# Editing a nanobody against a PAAR domain-containing protein

Target, a PAAR domain-containing protein from Gammaproteobacteria: MSYPVCLGDATSSGGRVVSCQLAGTHTINGKPPAVLGDKATCPLHSGEFAFIEGHPTRKLNGIPVVLHGHRLACGCQGVASHAMNVRVV

Starting binder, a 126-residue nanobody (VHH): EVQLVESGGGVVQPGGSLRLSCAASGFSVKDANMYWYRQAAGIERELIASIIRLGHPSYVKSVKGRFTISRDNSENTMYLQMNSLRAEDTGLYYCAKDERPAYAGAYPGEEMKYYWGQGTLVTVSS

The two are predicted to dock like this:
């Protein structure tokens, strides 16, 4: 069980979620949630990387929701902070 | 019965180009998260590019703008177009597929395992 990662949330390497496909259509606590394919910066791996993992069944607009601990292509993890009142099982 | 077979490696001068292929069997490339890794001598394999089921290619900074990952669903093949090659690009290039189906998702903390190809060698030398 975990919490949704949203635009502006940190990554384990000190990066930030910087693009969300659902910006303008979906929010959790005023921030767009991240879904599979959304991008975050990674200072450790020097670049922007897509989330490659999402929840097995929870989807927004047909796209798996990214949770705290789900990985970017570089192996670093999203760190939820904006949606800590929304627990996903 | 998942198999990944890389080809297209070779010897090339700096500034040159190569196109690597990863022919897949046992699954459809359109339904998978797939990756290119490379391994230089004495170094662990490093991710260089990825493409997920929905597209959305990603690249490490050292190759962004020079390499392009793509796939051809009708040929069930992933590609890596490598332009402006440099000596530091020398290494064994592997394609990889996440063992999990991309459309099935994952819970956080699940072990990530890959199917790997055998690798194709790229040598950039003057």
């Amino acid at each position: 069980m975990s919490y949704p990662v949203c635009l502006g949330d940190a990554t384990s390497s000190g990066g930030r979620v910087v693009s969300c496909q659902l910006a303008g259509t979906h929010t959790i606590n005023g921030k767009p949630p991240a879904v599979l394919g959304d991008k975050a910066t990674c200072p450790l791996h020097s670049g922007e990387f897509a989330f490659i993992e999402g929840h097995p069944t929870r989807k927004l607009n047909g796209i798996p929701v990214v949770l705290h601990g789900h990985r970017l292509a570089c192996g670093c993890q999203g760190v939820a902070s904006h949606a800590m009142n929304v627990r996903v099982v | 019965e998942v198999q990944l077979v890389e080809s297209g490696g070779g010897v090339v001068q700096p500034g040159g180009s190569l196109r690597l292929s990863c022919a897949a069997s046992g699954f459809s490339v359109k339904d998978a998260n797939m990756y290119w890794y490379r391994q230089a001598a004495g170094i662990e394999r490093e991710l260089i590019a990825s493409i997920i089921r929905l597209g959305h290619p990603s690249y490490v900074k050292s190759v962004k703008g020079r390499f392009t990952i793509s796939r051809d669903n009708s040929e069930n093949t992933m590609y890596l177009q490598m332009n402006s090659l440099r000596a530091e690009d020398t290494g064994l290039y592997y394609c990889a597929k996440d063992e999990r189906p991309a459309y099935a998702g994952a819970y956080p903390g699940e072990e990530m395992k890959y199917y790997w190809g055998q690798g194709t060698l790229v040598t950039v030398s003057s």

Residues are numbered sequentially along each chain, not by an antibody scheme. All structures and binding changes came from a model's assessment of each variant's interface, not from measurement.

## The site

In the starting complex, the binder's CDR2 covered target L36 and I52 and hydrogen-bonded to target K39 and A50. Framework residues rested against target F49, A73 and C74, while CDR3 reached target E53 to P56 and L67 to R71.

## Y59N

Binder Y59, in CDR2, only grazed target E48 and F49. With asparagine there, the mutant was predicted to underperform the working design, so the starting sequence stayed. It could not be placed confidently on the target. Such faint contacts do not explain the loss, though the ring may have supported the nanobody's own structure.

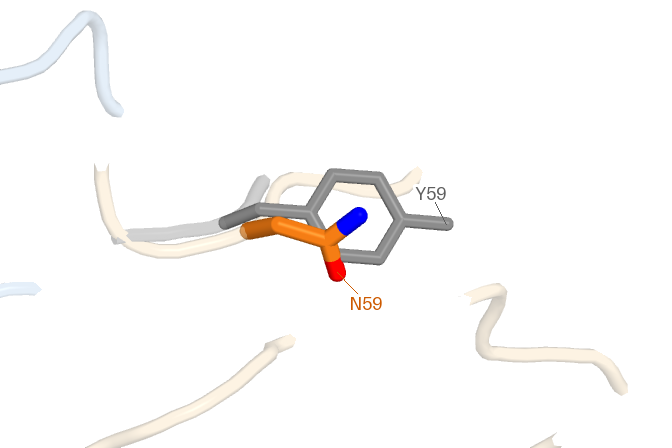
Y59N on the earlier pose, with the old side chain gray and the new one orange; target residues, blue in close-ups, are too distant to appear. Here and below, any dashes link polar atoms that lie close in one sampled model; the text counts only contacts that most of the models share.

## I52T

Binder I52, in CDR2, lay against target L36 and the target's own I52. For the I52T mutant, predicted affinity rose sharply, and it became the working design.

Threonine kept only the contact with target L36, but other binder residues engaged: Y35 met target A73, L54 met target L36, and H56 hydrogen-bonded to target Q21. The smaller side chain, still β-branched, probably let the surrounding surface settle closer.

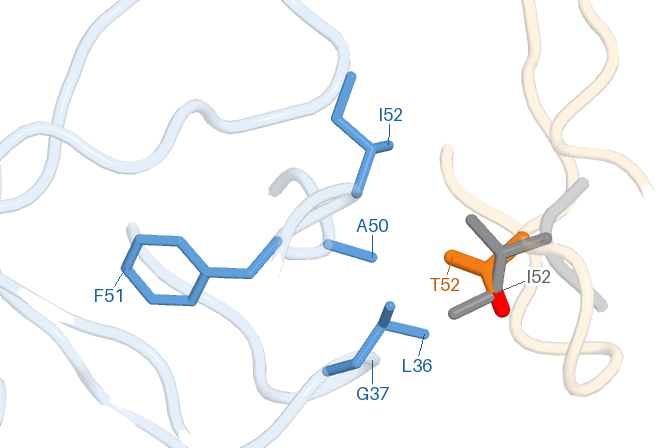
I52T beside target L36, G37, A50, F51 and I52.

## Y59L

Binder Y59 now brushed target G47, E48 and F49. With leucine in its place, the binder was predicted to hold the target far more loosely, and tyrosine was retained. Leucine only skimmed target E48. Since asparagine had also lost ground, tyrosine's size and shape may have mattered more than polarity or hydrophobicity alone.

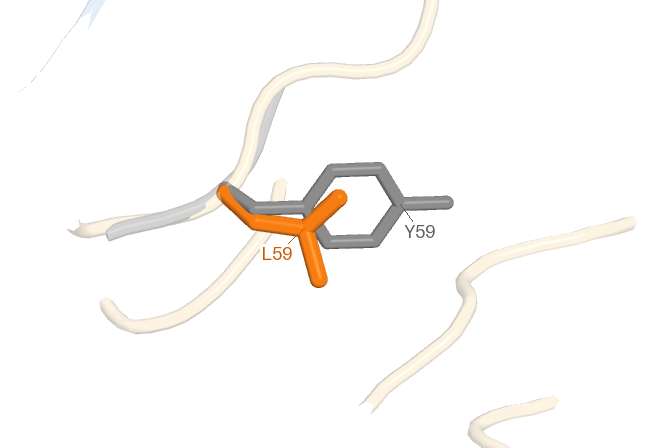
Y59L, with no target residue near enough to draw.

## T52M+Y59L

In CDR2, T52 touched target L36, and Y59 lay at the edge of target G47 to F49. Together, T52M+Y59L pushed predicted binding steeply downward and were dropped. No reliable pose emerged. Methionine may have crowded the interface, but Y59L had been very costly alone, so the effect of T52M remained unknown.

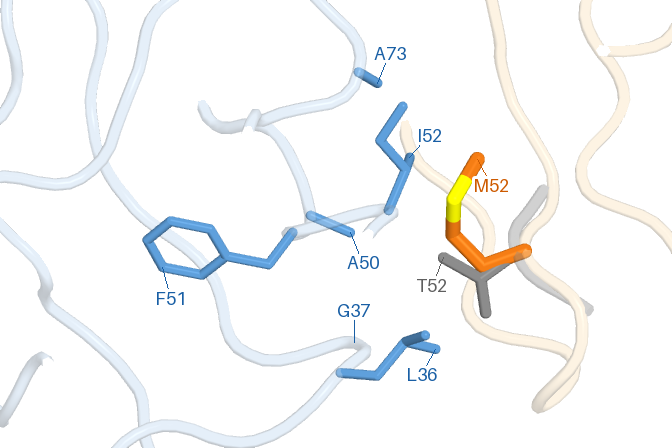
T52M on the earlier pose, near target L36, I52 and A73.

## H56P

Binder H56, in CDR2, hydrogen-bonded to target Q21 and sat against target Q21 and G37. Carrying H56P, the modelled complex appeared much less stable than the working design, which was kept.

Proline instead met target K39, through packing and a backbone hydrogen bond. Binder T52 and L54 left target L36, and binder P108 left target H68. Proline cannot replace histidine's side-chain hydrogen bond, and its constrained backbone probably shifted the binder.

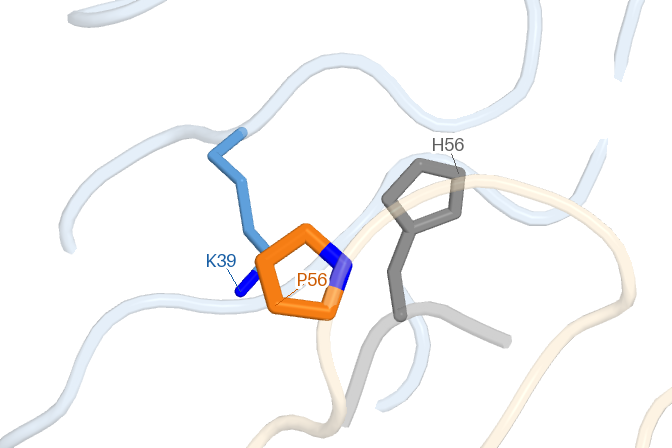
H56P beside target K39, with the old binder laid onto the new pose.

## S58T

Binder S58, in CDR2, contacted target F49 and hydrogen-bonded to the backbone of target A50. The S58T mutant was predicted to fall far short of the working design and was set aside. Its placement was uncertain. Threonine preserves the hydroxyl, so its extra methyl probably lacked room against the target strand.

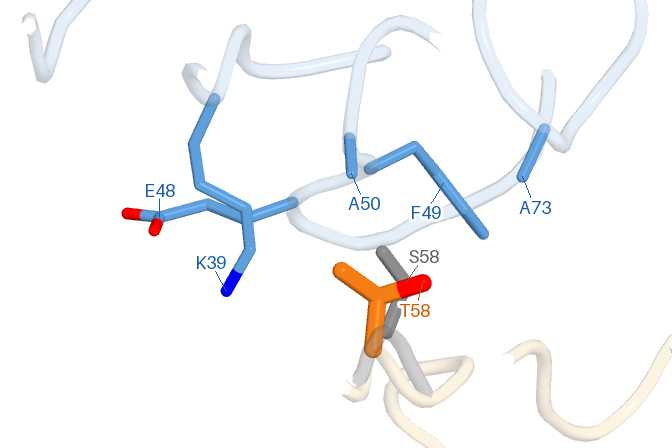
S58T on the earlier pose, near target K39, F49 and A50.

## N33D

Binder N33, in CDR1, leaned on target I52 and hydrogen-bonded to its backbone. For N33D, computed affinity fell steeply, so asparagine stayed. The mutant had no dependable pose. Aspartate has a similar shape but is charged and cannot donate a side-chain hydrogen bond, which suggests that the target backbone needed a neutral donor here.

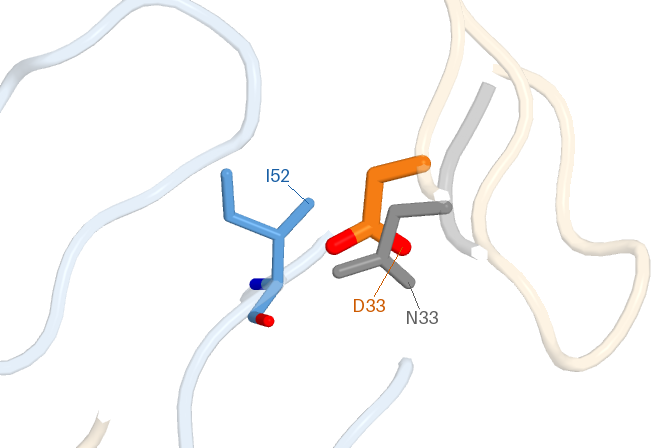
N33D beside target I52.

## Y103G

Binder Y103, in CDR3, had no consistent contact with the target. With glycine there, the binder was predicted to bind more tightly, and Y103G joined the working design.

Glycine made no lasting contact either, and binder M112 lost its packing against target I52. The contacts do not explain the gain, though glycine may have let the loop bend more easily.

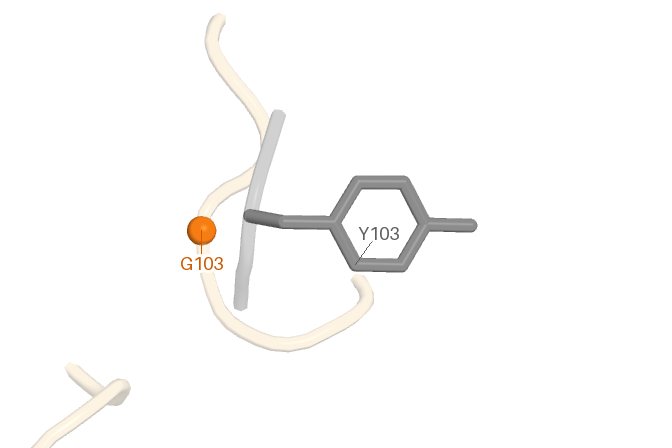
Y103G, with no target residue near enough to draw.

## G105P+Y107M

In CDR3, G105 lightly touched target G54, H55 and P56, while Y107 rested on target H55 and P56. G105P+Y107M moved predicted binding upward, and both edits were carried forward.

Binder P105 settled against target H68, G69 and H70, while the backbones of binder M107 and G103 hydrogen-bonded to target Q77 and H70, respectively. Binder A106 gave up its bonds to target G54 and H70. Farther away, binder T52 gained target I52, binder H56 gained target L36, and binder L47 lost target A73. Proline may have stiffened a new loop arrangement, but neither edit was tested alone.

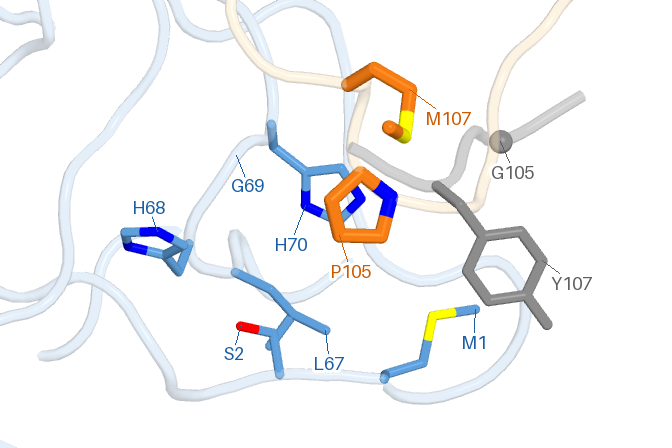
G105P+Y107M near target M1, S2 and L67 to H70, with the old binder laid onto the new pose.

## Y59A+Y114A

Binder Y59 skimmed target G47 to F49, and Y114, in CDR3, just reached target A73. With both changed to alanine, the modelled complex appeared far less stable, and both tyrosines stayed. No convincing pose was found. The loss fitted a supporting role for Y59, although the share due to Y114A could not be separated.

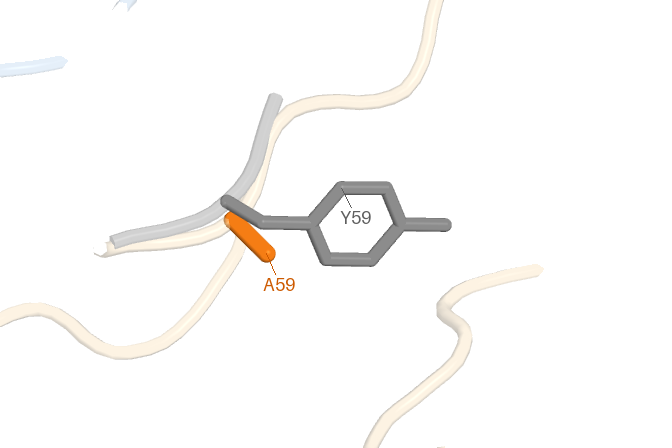
Y59A, with no target residue near enough to draw.

## H56T+S58Y

In CDR2, H56 bonded to target Q21 and touched target L36 and G37, while S58 engaged target F49 and A50. The H56T+S58Y mutant was predicted to underperform the working design badly and was discarded. It could not be positioned reliably. Threonine may have been too short to reach target Q21, or tyrosine too bulky for serine's place.

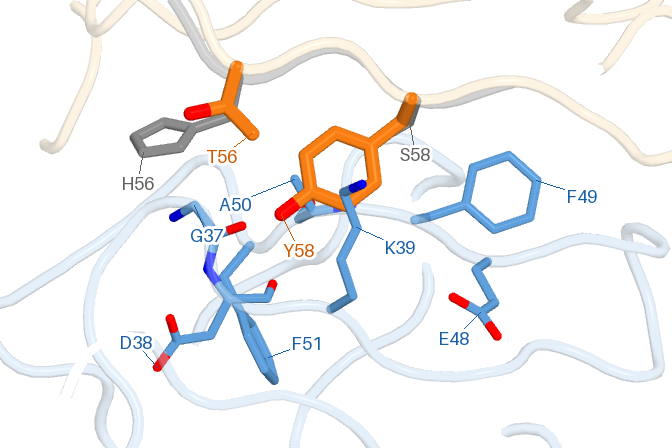
H56T+S58Y on the earlier pose, near target G37 to K39 and E48 to F51.

## A106N

Binder A106, in CDR3, now touched target R71, and its backbone hydrogen-bonded to target Q77 and the backbone of target G69. For A106N, expected affinity dropped sharply, and alanine was kept.

Asparagine lay against target E53 and hydrogen-bonded to it, while its backbone returned to target G54 and H70. Binder P105 traded target G69 for P56, and binder G103 lost its bond to target H70. The larger residue probably drew CDR3 back toward its earlier arrangement, at a cost the new bond did not repay.

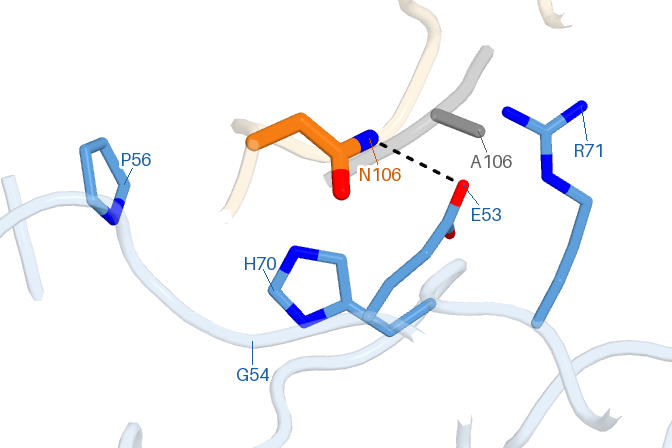
A106N near target E53, G54, H70 and R71, with the old binder laid onto the new pose.

## A106T+M112I

In CDR3, A106 engaged target G69, R71 and Q77, while M112 lay across target R71, G75 and, once again, I52. With A106T+M112I, the binder was predicted to bind much more loosely, leaving the working design unchanged.

Threonine touched target E53 and, like asparagine, made backbone bonds to target G54 and H70. Binder P105 lost target G69 and H70, and binder I112 kept only target R71. This again suggested little room at position 106, though either edit could have contributed.

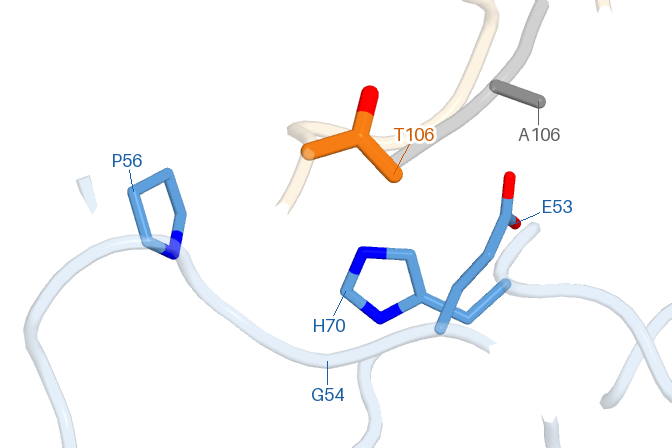
A106T near target E53, G54, P56 and H70, with the old binder laid onto the new pose.

## H56Y

Binder H56 sat against target L36 and G37 and hydrogen-bonded to target Q21. H56Y drove predicted binding strongly downward and was not kept. Tyrosine preserved all those contacts and added packing against target Q21, so the contacts do not account for the loss. The larger ring may have fitted with strain.

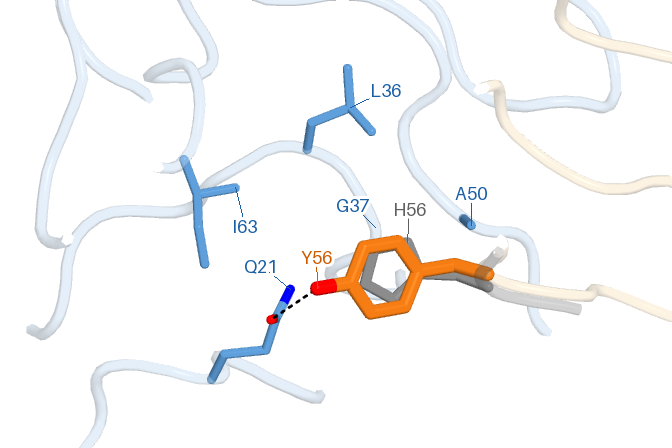
H56Y among target Q21, L36, G37, A50 and I63.

## M112Q

Binder M112, in CDR3, spanned target I52, R71 and G75. Carrying M112Q, the modelled complex appeared less stable, so methionine stayed. Glutamine, like isoleucine, touched only target R71. Covering the whole patch probably took both length and a nonpolar tip, and each replacement offered only one.

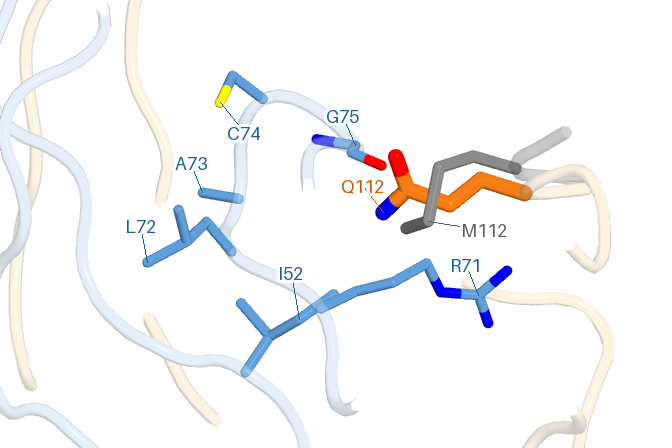
M112Q beside target I52 and R71 to G75.

## P105L+E111N

In CDR3, P105 rested on target H68, G69 and H70, while E111 grazed target R71. The P105L+E111N mutant was predicted to trail the working design by a wide margin and was dropped.

Binder N111 made a backbone hydrogen bond to target R71, but leucine kept only target H70. Binder G103 lost its bond to target H70, and binder A106 lost those to target G69 and Q77. Removing proline may have loosened the loop, although the edits were not separated.

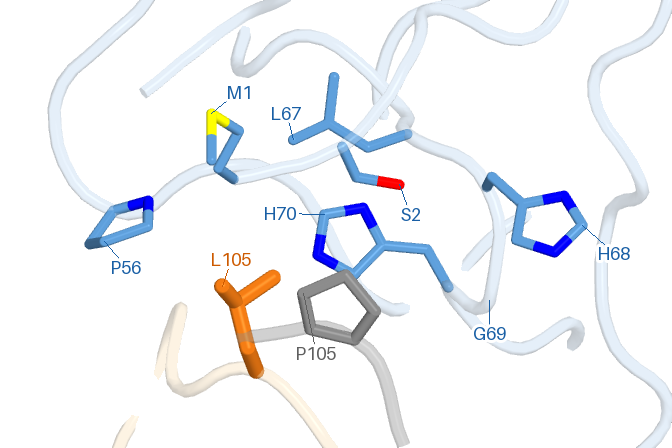
P105L near target P56 and L67 to H70.

## The best design

The best design carried I52T+Y103G+G105P+Y107M. It was predicted to bind far better than the start, with a confidently modelled interface.

Final sequence: EVQLVESGGGVVQPGGSLRLSCAASGFSVKDANMYWYRQAAGIERELIASITRLGHPSYVKSVKGRFTISRDNSENTMYLQMNSLRAEDTGLYYCAKDERPAGAPAMPGEEMKYYWGQGTLVTVSS

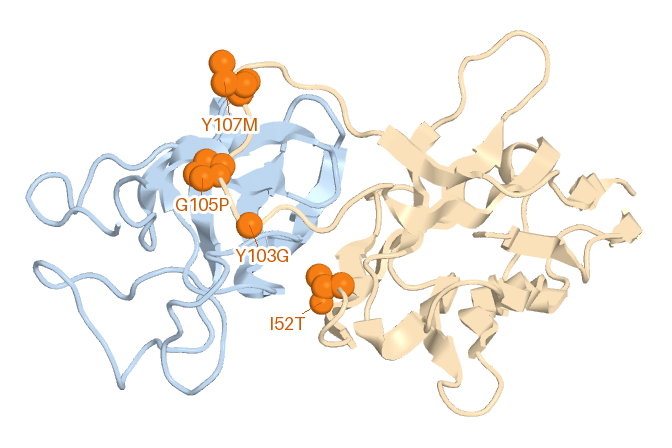
The whole final complex, with the target pale blue, the binder pale orange and the side chains that differ from the start as orange spheres.

## What this target wants from a binder

Around target L36, F49, A50 and I52, the predictions favored compact binder side chains: threonine at 52, serine at 58 and neutral asparagine at 33. They also favored histidine at 56, facing target Q21, and tyrosine at 59, despite its slight contact.

Along target H68 to R71 and Q77, they favored a CDR3 that hydrogen-bonded through its backbone, with glycine at 103, alanine at 106, and the pair of proline at 105 and methionine at 107. A long, nonpolar methionine at binder position 112 covered target I52, R71 and G75.

The predictions argued against extra bulk at binder positions 58 and 106, a negative charge at 33, and replacing H56 or Y59. New hydrogen bonds did not make up for disturbing the CDR3 backbone contacts already in place.